# Editing an antibody against a helix-turn-helix protein

The starting design is an antibody Fv modelled against a sigma factor-like helix-turn-helix DNA-binding protein from Haloarculaceae.

Target: MSDIDIDAVLDRAGFDPEESVLTRRQAAVLALRERDLTQSTIADRFGTSRANVASIEASARENVRKARETVAVADAL

Starting design: VH: QVHLVQSGAEVKKPGASVKVSCKASGYTFTSYDIHWVRQAPGQRLEWMGWIRPYSGLARYSQKFQDRVTITRDTSASTAYMELSSLRSEDTAVYYCALDLQGRGIWGFPIWGQGTMVTVSS VL: DIVMTQSPDSLAVSLGERATINCKSSQNLFSLLFKKNYLAWYQQKPGQPPKLLFYWASTRASGVPDRFSGSGSGTDFTLTISSLQAEDVAVYYCHQLRPGLDTFGGGTKVEIK

Co-folded model of the target and the binder:
């Protein structure tokens, strides 16, 4: 209950690193943020800095934004 | 025009299995996930699971994991839900529904017409 | 599981009057990624599949009349029909859709008083 099983979360969402613009680490950071974990808590879990988690999150959000734009453009062609 | 058309009503005995089909048309079948939701008479909607037709990957709610199998046939643009070891409490209308998250819609805008499955001795 | 609780279970409203339906989630539905809430509303009439009314709590689905509105955030959400019409007699469901965890509320039956 106190720990989120990230592998189960990603599996339940159908995450496939071979089919996604997100790396597994990016997907994991987004999933944990969606579950109200702070960047510093995520950093402790990953054995890294808060600044690095912030960078991973920013890149992940940008990838999601670009993917949504790509689908919108493709649907309009 | 996007449509989901389901197979017809079924009457089954306890212990049997049922396989409901959901044929999609009007869009690229492999582009969007299909969900299965049931509704027993007078009861709330109950989510059962989903399939990603592109890969065939399926995931199930914990309640149904041991008894439900969701599959698809991409050449027929059809998804299937099979529920085994049927009990009387499985009597319900079974729906397939289309998830259009890739188009920004975070809900189920398109539903099949429903398939009544009656389980009785 | 995320438990969705609707209130009231049923509601009788005079034609042209306001109907208010509440939905409460056992967990926060606000998405930091999308800055919106993982909540949808459906209308269901007898013998028919549900019809999507709102997603992201307050975003109107195609073809939904202006008298319907969705509001709320976090754990508390409201569907409002500002002036009830005869065709609005139905059961209304909220749906939380955090990925892979979908659950529905118990429904609110709206009737003409």
């Amino acid at each position: 209950m106190s720990d989120i099983d990230i592998d189960a979360v990603l599996d339940r969402a159908g995450f496939d690193p071979e089919e996604s613009v997100l790396t597994r680490r990016q997907a994991a950071v987004l999933a944990l943020r969606e579950r109200d974990l702070t960047q510093s808590t995520i950093a402790d879990r990953f054995g890294t800095s808060r600044a690095n988690v912030a960078s991973i999150e920013a890149s992940a959000r940008e990838n999601v934004r670009k993917a949504r734009e790509t689908v919108a453009v493709a649907d309009a062609l | 025009q996007v449509h989901l058309v389901q197979s017809g009503a079924e009457v089954k005995k306890p212990g049997a299995s049922v396989k409901v089909s959901c044929k999609a048309s009007g869009y690229t079948f492999t582009s969007y996930d299909i969900h299965w939701v049931r509704q027993a008479p007078g009861q709330r909607l109950e989510w059962m699971g989903w399939i990603r037709p592109y890969s065939g990957l399926a995931r199930y709610s914990q309640k149904f994991q041991d008894r439900v199998t969701i599959t698809r046939d991409t050449s027929a643009s059809t998804a299937y839900m099979e529920l085994s070891s049927l009990r009387s409490e499985d009597t319900a209308v079974y729906y397939c529904a289309l998830d259009l998250q890739g188009r920004g819609i975070w809900g189920f805008p398109i539903w099949g017409q429903g398939t009544m499955v009656t389980v009785s001795s | 599981d995320i438990v969705m609780t609707q209130s009231p279970d049923s509601l009788a409203v005079s034609l042209g009057e306001r109907a208010t339906i509440n939905c409460k989630s056992s967990q926060n539905l606000f998405s930091l990624l999308f800055k919106k809430n993982y909540l949808a509303w459906y209308q269901q009439k007898p013998g028919q599949p549900p019809k999507l009314l709102f997603y992201w709590a307050s975003t109107r689905a195609s073809g939904v009349p202006d008298r319907f509105s969705g509001s709320g955030s976090g754990t508390d959400f409201t569907l409002t029909i500002s002036s009830l019409q005869a065709e609005d007699v139905a059961v209304y469901y909220c749906h939380q859709l955090r990925p892979g965890l979908d659950t529905f509320g118990g429904g609110t039956k709206v009737e003409i008083k």

Every structure and binding effect here is computed, not measured. Binder residues carry H: (heavy chain) or L: (light chain), target residues have no prefix, and numbering is sequential along each chain.

On the heavy chain, H:W50 rests against A13 and G14, H:L57 against G14, and H:Y54 against E19. H:R52 hydrogen-bonds to the G14 backbone, while H:R59 forms a salt bridge with D11 and H:R103 with D75. The light chain gathers around E34, bonding to it through H-bond donors at L:S31, L:Y38 and L:R98 and through the backbone of L:L32 and L:L33.

Each mutant is made from, and compared with, the best design so far, called the incumbent.

## 1. H:S31I, L:K36Q, L:L97F

After these edits, the binder is predicted to bind about as before, and the incumbent stays. None of the positions holds a steady target contact with either side chain. Elsewhere, H:R103 loses its salt bridge to D75, and L:Y38 and L:R98 lose hydrogen bonds to E34, which suggests those particular bonds are dispensable.

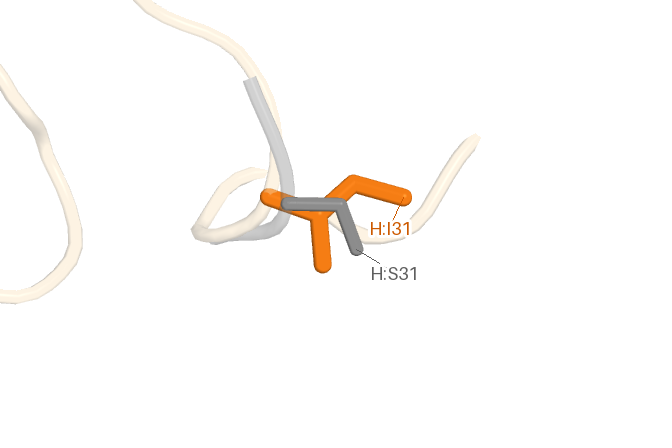
H:S31I has no target residue near enough to draw; close-ups show old side chains in gray, new ones in orange and target residues in blue. Only one of the repeated predictions is pictured each time, with dashes for its possible hydrogen bonds; a bond that most other predictions lack is treated as absent in the text.

## 2. H:L57Y, L:L33G, L:Y38K

Once these edits are in the sequence, predicted affinity is lower. In the incumbent, H:L57 lies against G14, L:L33 covers target L30, and L:Y38 bonds to E34. The mutant has no reliable pose, so its contacts are unknown. Glycine may remove nonpolar packing and loosen the backbone that holds E34.

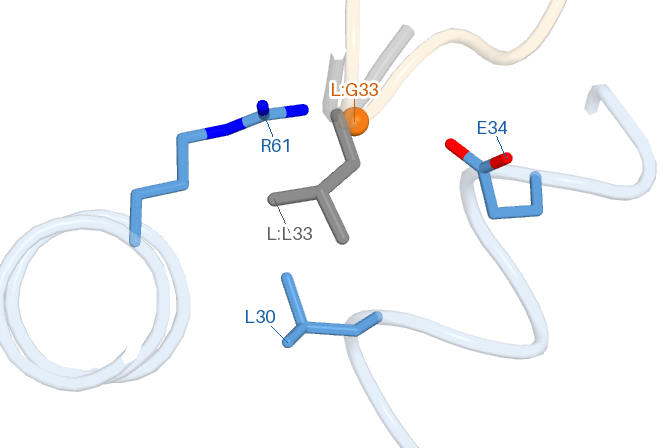
L:L33G is overlaid on the earlier pose beside target L30, E34 and R61.

## 3. H:G102D, L:Y38Q, L:G100Q

The predicted effect of these edits on binding is negative. H:G102 originally grazes V71, L:G100 grazes R12, and L:Y38 bonds to E34. The mutant cannot be placed with confidence. Larger residues at the glycines could crowd the target or restrict the loops.

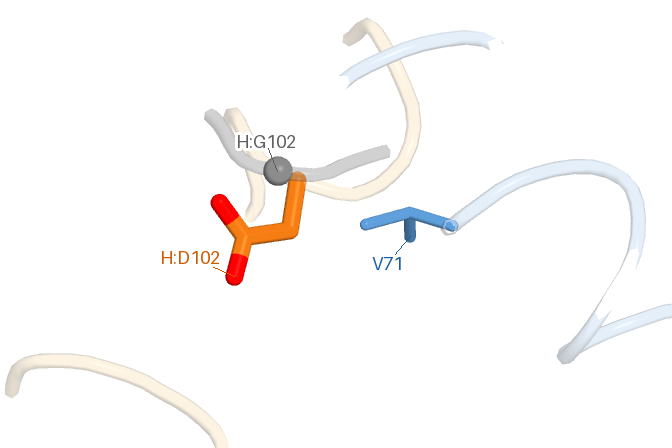
H:G102D is overlaid on the earlier pose near V71.

## 4. H:Y32F, H:R103Q, L:S31A

After these edits, the binder is expected to bind more loosely, and its placement is uncertain. H:Y32 has no lasting contact to lose. Glutamine lacks the charge that pairs H:R103 with D75, and alanine lacks the hydroxyl that links L:S31 to E34. Mutant 1 sheds the D75 bridge without evident cost, so the hydroxyl is a plausible, unproven cause.

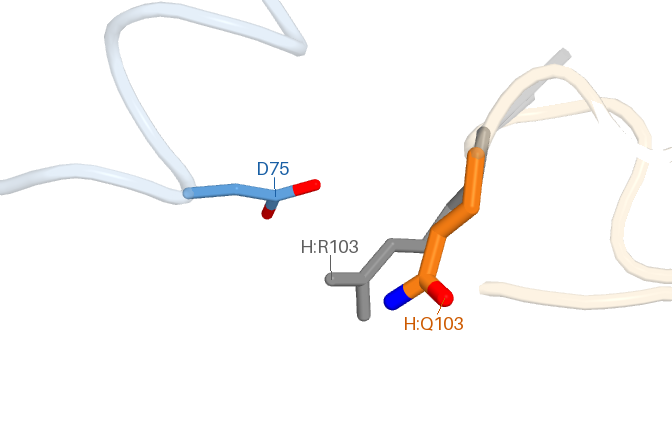
H:R103Q is overlaid on the earlier pose near D75.

## 5. H:L57V, H:R59I, L:G100V

With these edits in place, computed affinity is lower. No dependable pose emerges. H:R59 normally pairs with D11 and leans on R12, and isoleucine offers neither its charge nor its hydrogen bonding. The valines also alter the surfaces facing G14 and R12, so the cause may be shared.

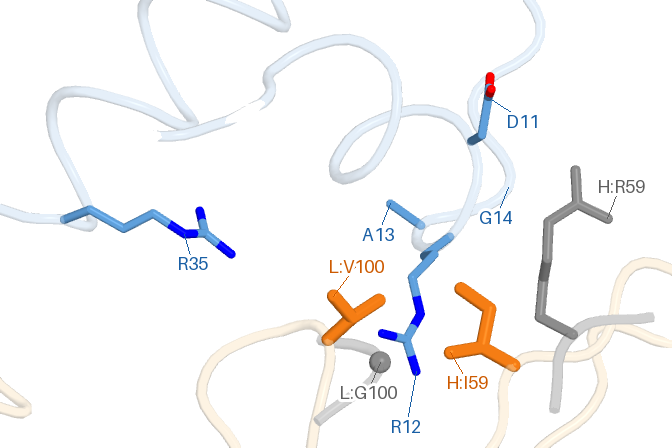
H:R59I and L:G100V appear with D11, R12, A13, G14 and R35.

## 6. L:F34Y, L:G100W

The effect of this pair on modelled binding is negative, and the new contacts are unresolved. Tyrosine adds a hydroxyl to the ring lying against R68, while tryptophan puts great bulk where glycine skims R12. Crowding there is possible, but neither edit is tested alone.

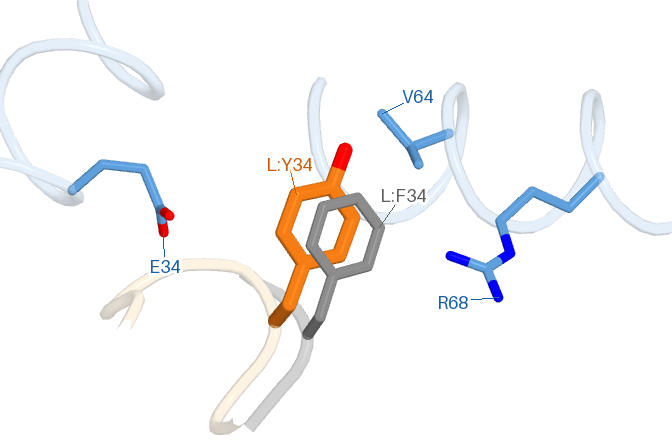
L:F34Y is overlaid on the earlier pose with E34, V64 and R68.

## 7. L:L32A, L:G100Q

After these edits, predicted binding is looser, with no settled pose. L:L32 rests on R33 and bonds through its backbone to E34 and R61. Alanine could keep the backbone bonds but offers less packing surface. This is also another losing mutant that replaces L:G100 beside R12, hinting that glycine suits that spot.

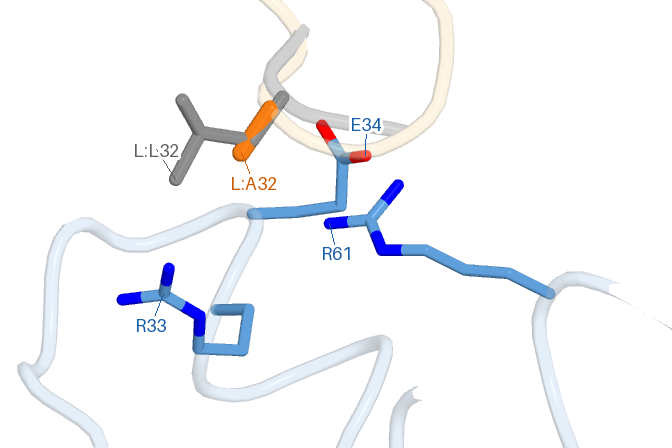
L:L32A appears with R33, E34 and R61.

## 8. H:Y32P, H:R103K, L:L33K

Once these edits are in, affinity is expected to be lower. The mutant's pose is unclear. Lysine preserves the charge facing D75, but at L:L33 it brings a charge to nonpolar target L30. Proline may also distort the loop at H:Y32, although that residue makes no steady contact.

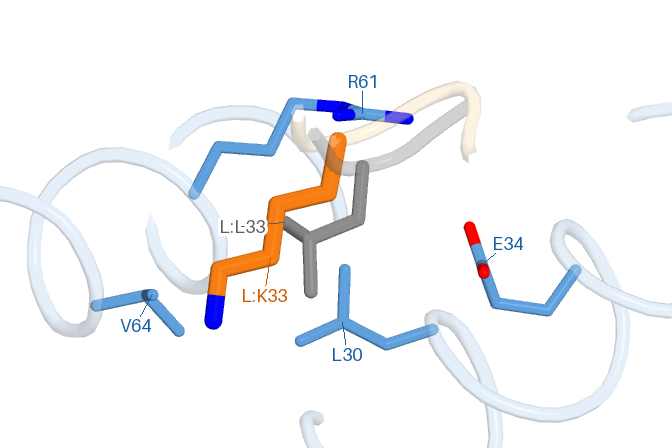
L:L33K is overlaid on the earlier pose with target L30, E34, R61 and V64.

## 9. H:Y32H, H:G102R, L:K35E

The predicted effect of these edits on binding is positive, and this mutant becomes the incumbent. None of the new side chains steadily touches the target, and the faint contact of H:G102 with V71 disappears.

The pose shifts, however. H:W50 leaves G14 and settles against D11 and R12, and H:R52 gains a hydrogen bond to the D11 backbone. H:R59 loses its bond to that backbone, and H:L57 parts from G14. The new seating may explain the gain, but the contacts do not reveal which edit causes it.

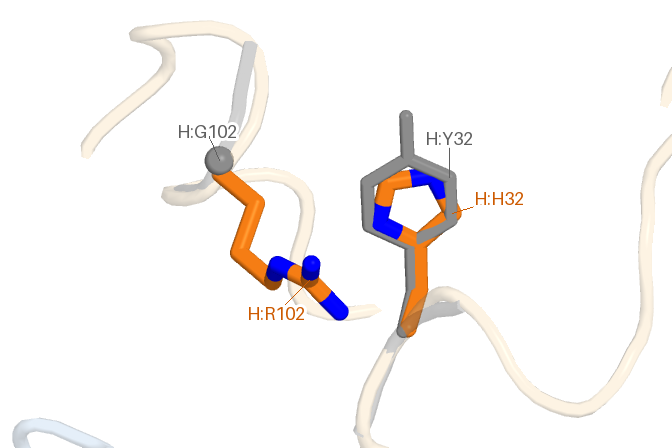
H:G102R and H:Y32H are shown with the old binder laid onto the new pose and no target residue near enough to draw.

## 10. H:D99L, L:F30W

After these edits, the binder is predicted to bind far more loosely, and it has no trustworthy pose. In the incumbent, H:D99 forms a salt bridge with R12, while L:F30 only brushes E34. Leucine cannot balance the arginine's charge, a likely cost, though the larger tryptophan may contribute.

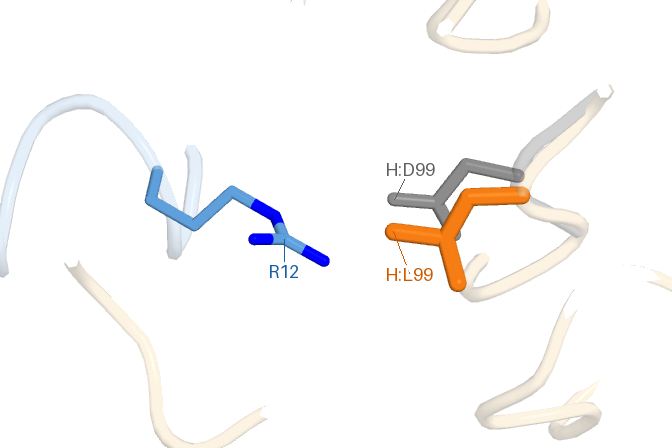
H:D99L is overlaid on the earlier pose beside R12.

## 11. L:F34L, L:Y38V, L:R98W

With these edits in the sequence, modelled affinity is lower and the placement is doubtful. L:F34 and L:Y38 only graze R68 and E34, respectively, in the incumbent. L:R98 engages both the charge and the backbone of E34. Tryptophan gives up that salt bridge, which may outweigh any relief from removing a positive charge near R35.

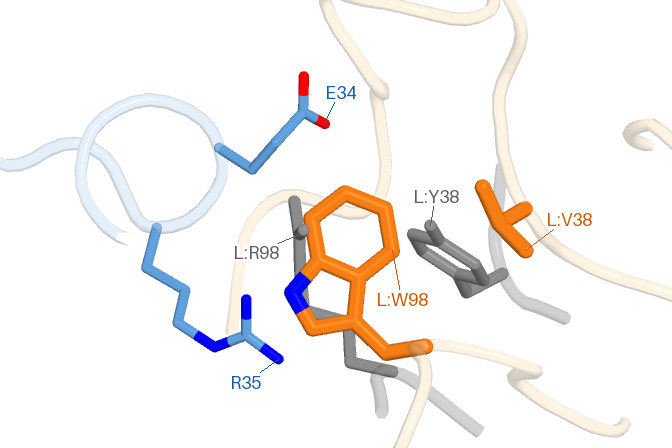
L:R98W and L:Y38V appear with E34 and R35.

## 12. H:Q101G, L:K36Q

The computed effect of this pair on binding is strongly negative, leaving no reliable pose. The old contacts do not explain it: H:Q101 hardly reaches R12, and L:K36 has no steady partner. Since L:K36Q also occurs in the neutral mutant 1, one possibility is that glycine makes the heavy-chain loop too flexible.

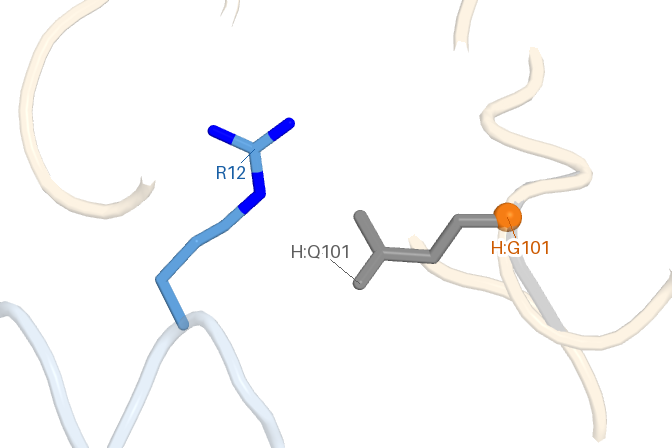
H:Q101G is overlaid on the earlier pose beside R12.

## 13. H:S31I, L:F34N

After these edits, the binder is predicted to bind far tighter, and both pass into the new incumbent. H:I31, like the serine before it, has no steady target contact. L:N34 only brushes R68, as the phenylalanine does, so the contacts leave the gain unexplained.

A small polar amide may suit this edge of the interface better than an aromatic ring. H:S31I also appears in the neutral mutant 1, but with different companions, so neither edit can take sole credit.

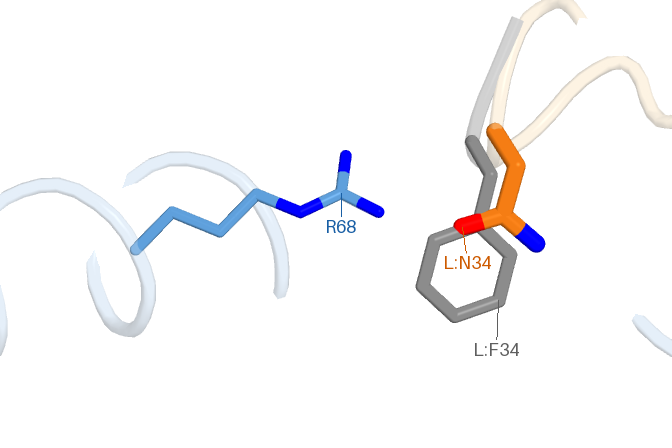
L:F34N appears beside R68.

## 14. L:L32F, L:R98D, L:P99E

Once these edits are in, predicted affinity is much lower. L:F32 keeps the backbone bond to E34. L:D98 forms a salt bridge with R35 but abandons the arginine's hold on E34. Where L:P99 rests on R12 and bonds through its backbone to R35, glutamate merely skims I4, V9 and R35.

H:R52 also loses its bond to the R12 backbone, and L:N28 its bond to D36. The new salt bridge and a new bond from H:Q101 to the R12 backbone apparently cannot compensate.

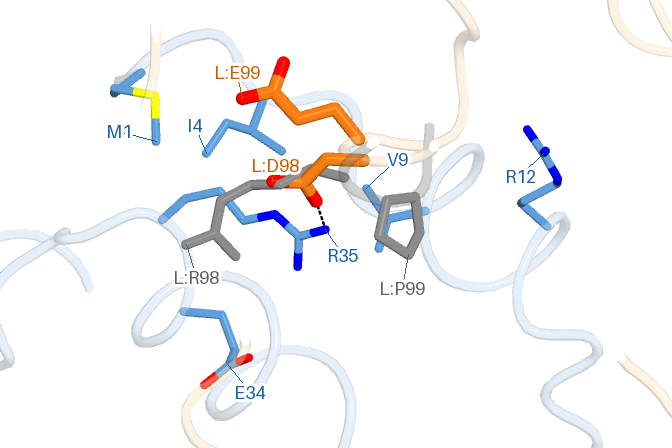
L:P99E and L:R98D appear with M1, I4, V9, R12, E34 and R35.

## 15. H:R52L, L:P99M, L:G100P

The effect of these edits on predicted binding is strongly negative. H:R52 donates hydrogen bonds to the backbone of D11 and R12, which a leucine side chain cannot do, and H:L52 only grazes D11. L:M99 lies against I4 instead of R12 and R35. L:P100 brushes I4 instead of A8, V9 and R12.

The L:R98 salt bridge to E34 and the L:N28 bond to D36 also vanish. H:Q101 and H:R102 gain hydrogen bonds to R12 and D11, respectively, but these seem a poor exchange.

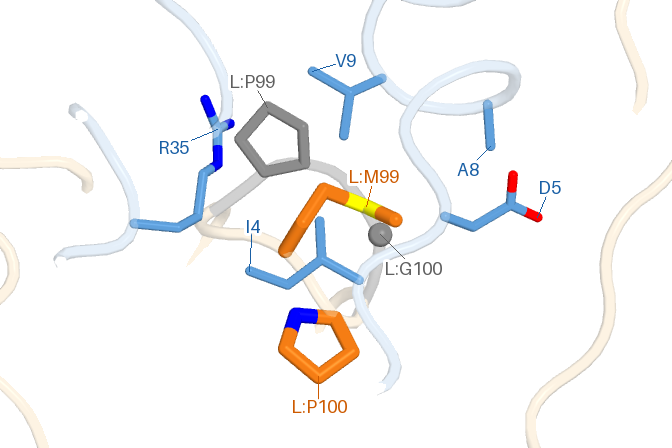
L:P99M and L:G100P appear with I4, D5, A8, V9 and R35, with the old binder laid onto the new pose.

## 16. L:N34R, L:D102F

After these edits, the binder is expected to bind far more loosely, and its pose is unresolved. Arginine puts a positive charge where asparagine skims the positive R68, and phenylalanine removes the salt bridge from L:D102 to R12. Either change could account for the drop.

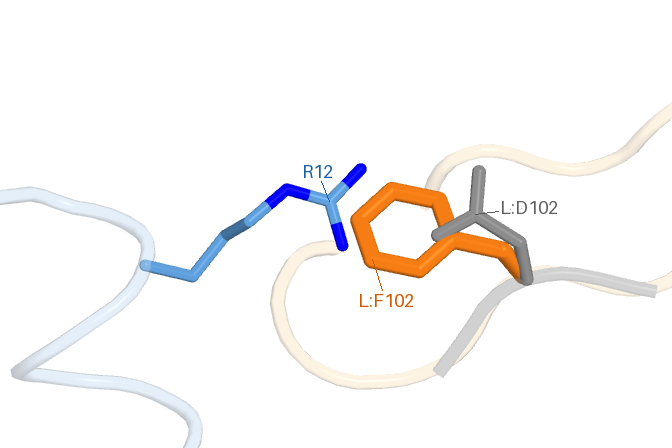
L:D102F is overlaid on the earlier pose beside R12.

## The resulting design and what the target wants

The best design is mutant 13, which carries H:S31I, H:Y32H, H:G102R, L:F34N and L:K35E. It is predicted to bind far better than the start, with moderate confidence in the modelled interface.

Final design: VH: QVHLVQSGAEVKKPGASVKVSCKASGYTFTIHDIHWVRQAPGQRLEWMGWIRPYSGLARYSQKFQDRVTITRDTSASTAYMELSSLRSEDTAVYYCALDLQRRGIWGFPIWGQGTMVTVSS VL: DIVMTQSPDSLAVSLGERATINCKSSQNLFSLLNEKNYLAWYQQKPGQPPKLLFYWASTRASGVPDRFSGSGSGTDFTLTISSLQAEDVAVYYCHQLRPGLDTFGGGTKVEIK

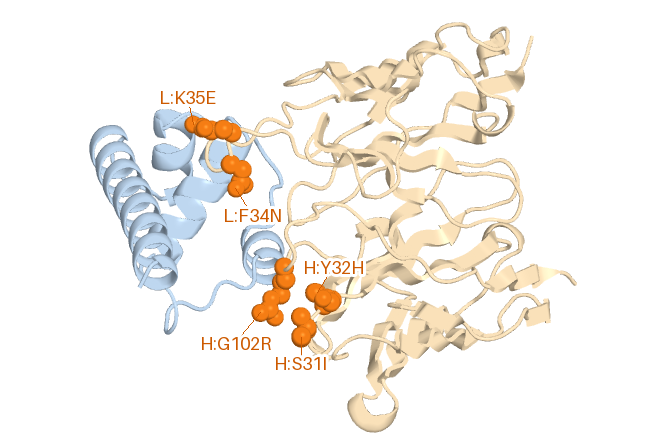
The whole final complex shows the target in pale blue, the binder in pale orange and the side chains that differ from the start as orange spheres.

The predictions favor a binder that meets the charged patches around R12 and E34. Near R12, they favor acidic side chains at H:D99 and H:D99's light-chain counterpart in this role, L:D102, with nonpolar packing from H:W50 and L:P99. H:R52 supplies donors for the backbone of D11 and R12, H:L57 rests on D11, and H:R59 offers a positive charge to D5 and D11.

Around E34, they favor the positive charge of L:R98, the hydroxyl of L:S31 and the backbone of L:L32 and L:L33. The L:L33 side chain covers target L30, and the amide of L:N28 bonds to D36.

The predictions disfavor mutants that strip the charged partners of D11, R12 or E34, enlarge L:G100, or put glycine at L:L33 or H:Q101, although each of these changes comes bundled with others. The predicted gains come from editing positions with little or no direct contact while leaving the anchoring side chains in place.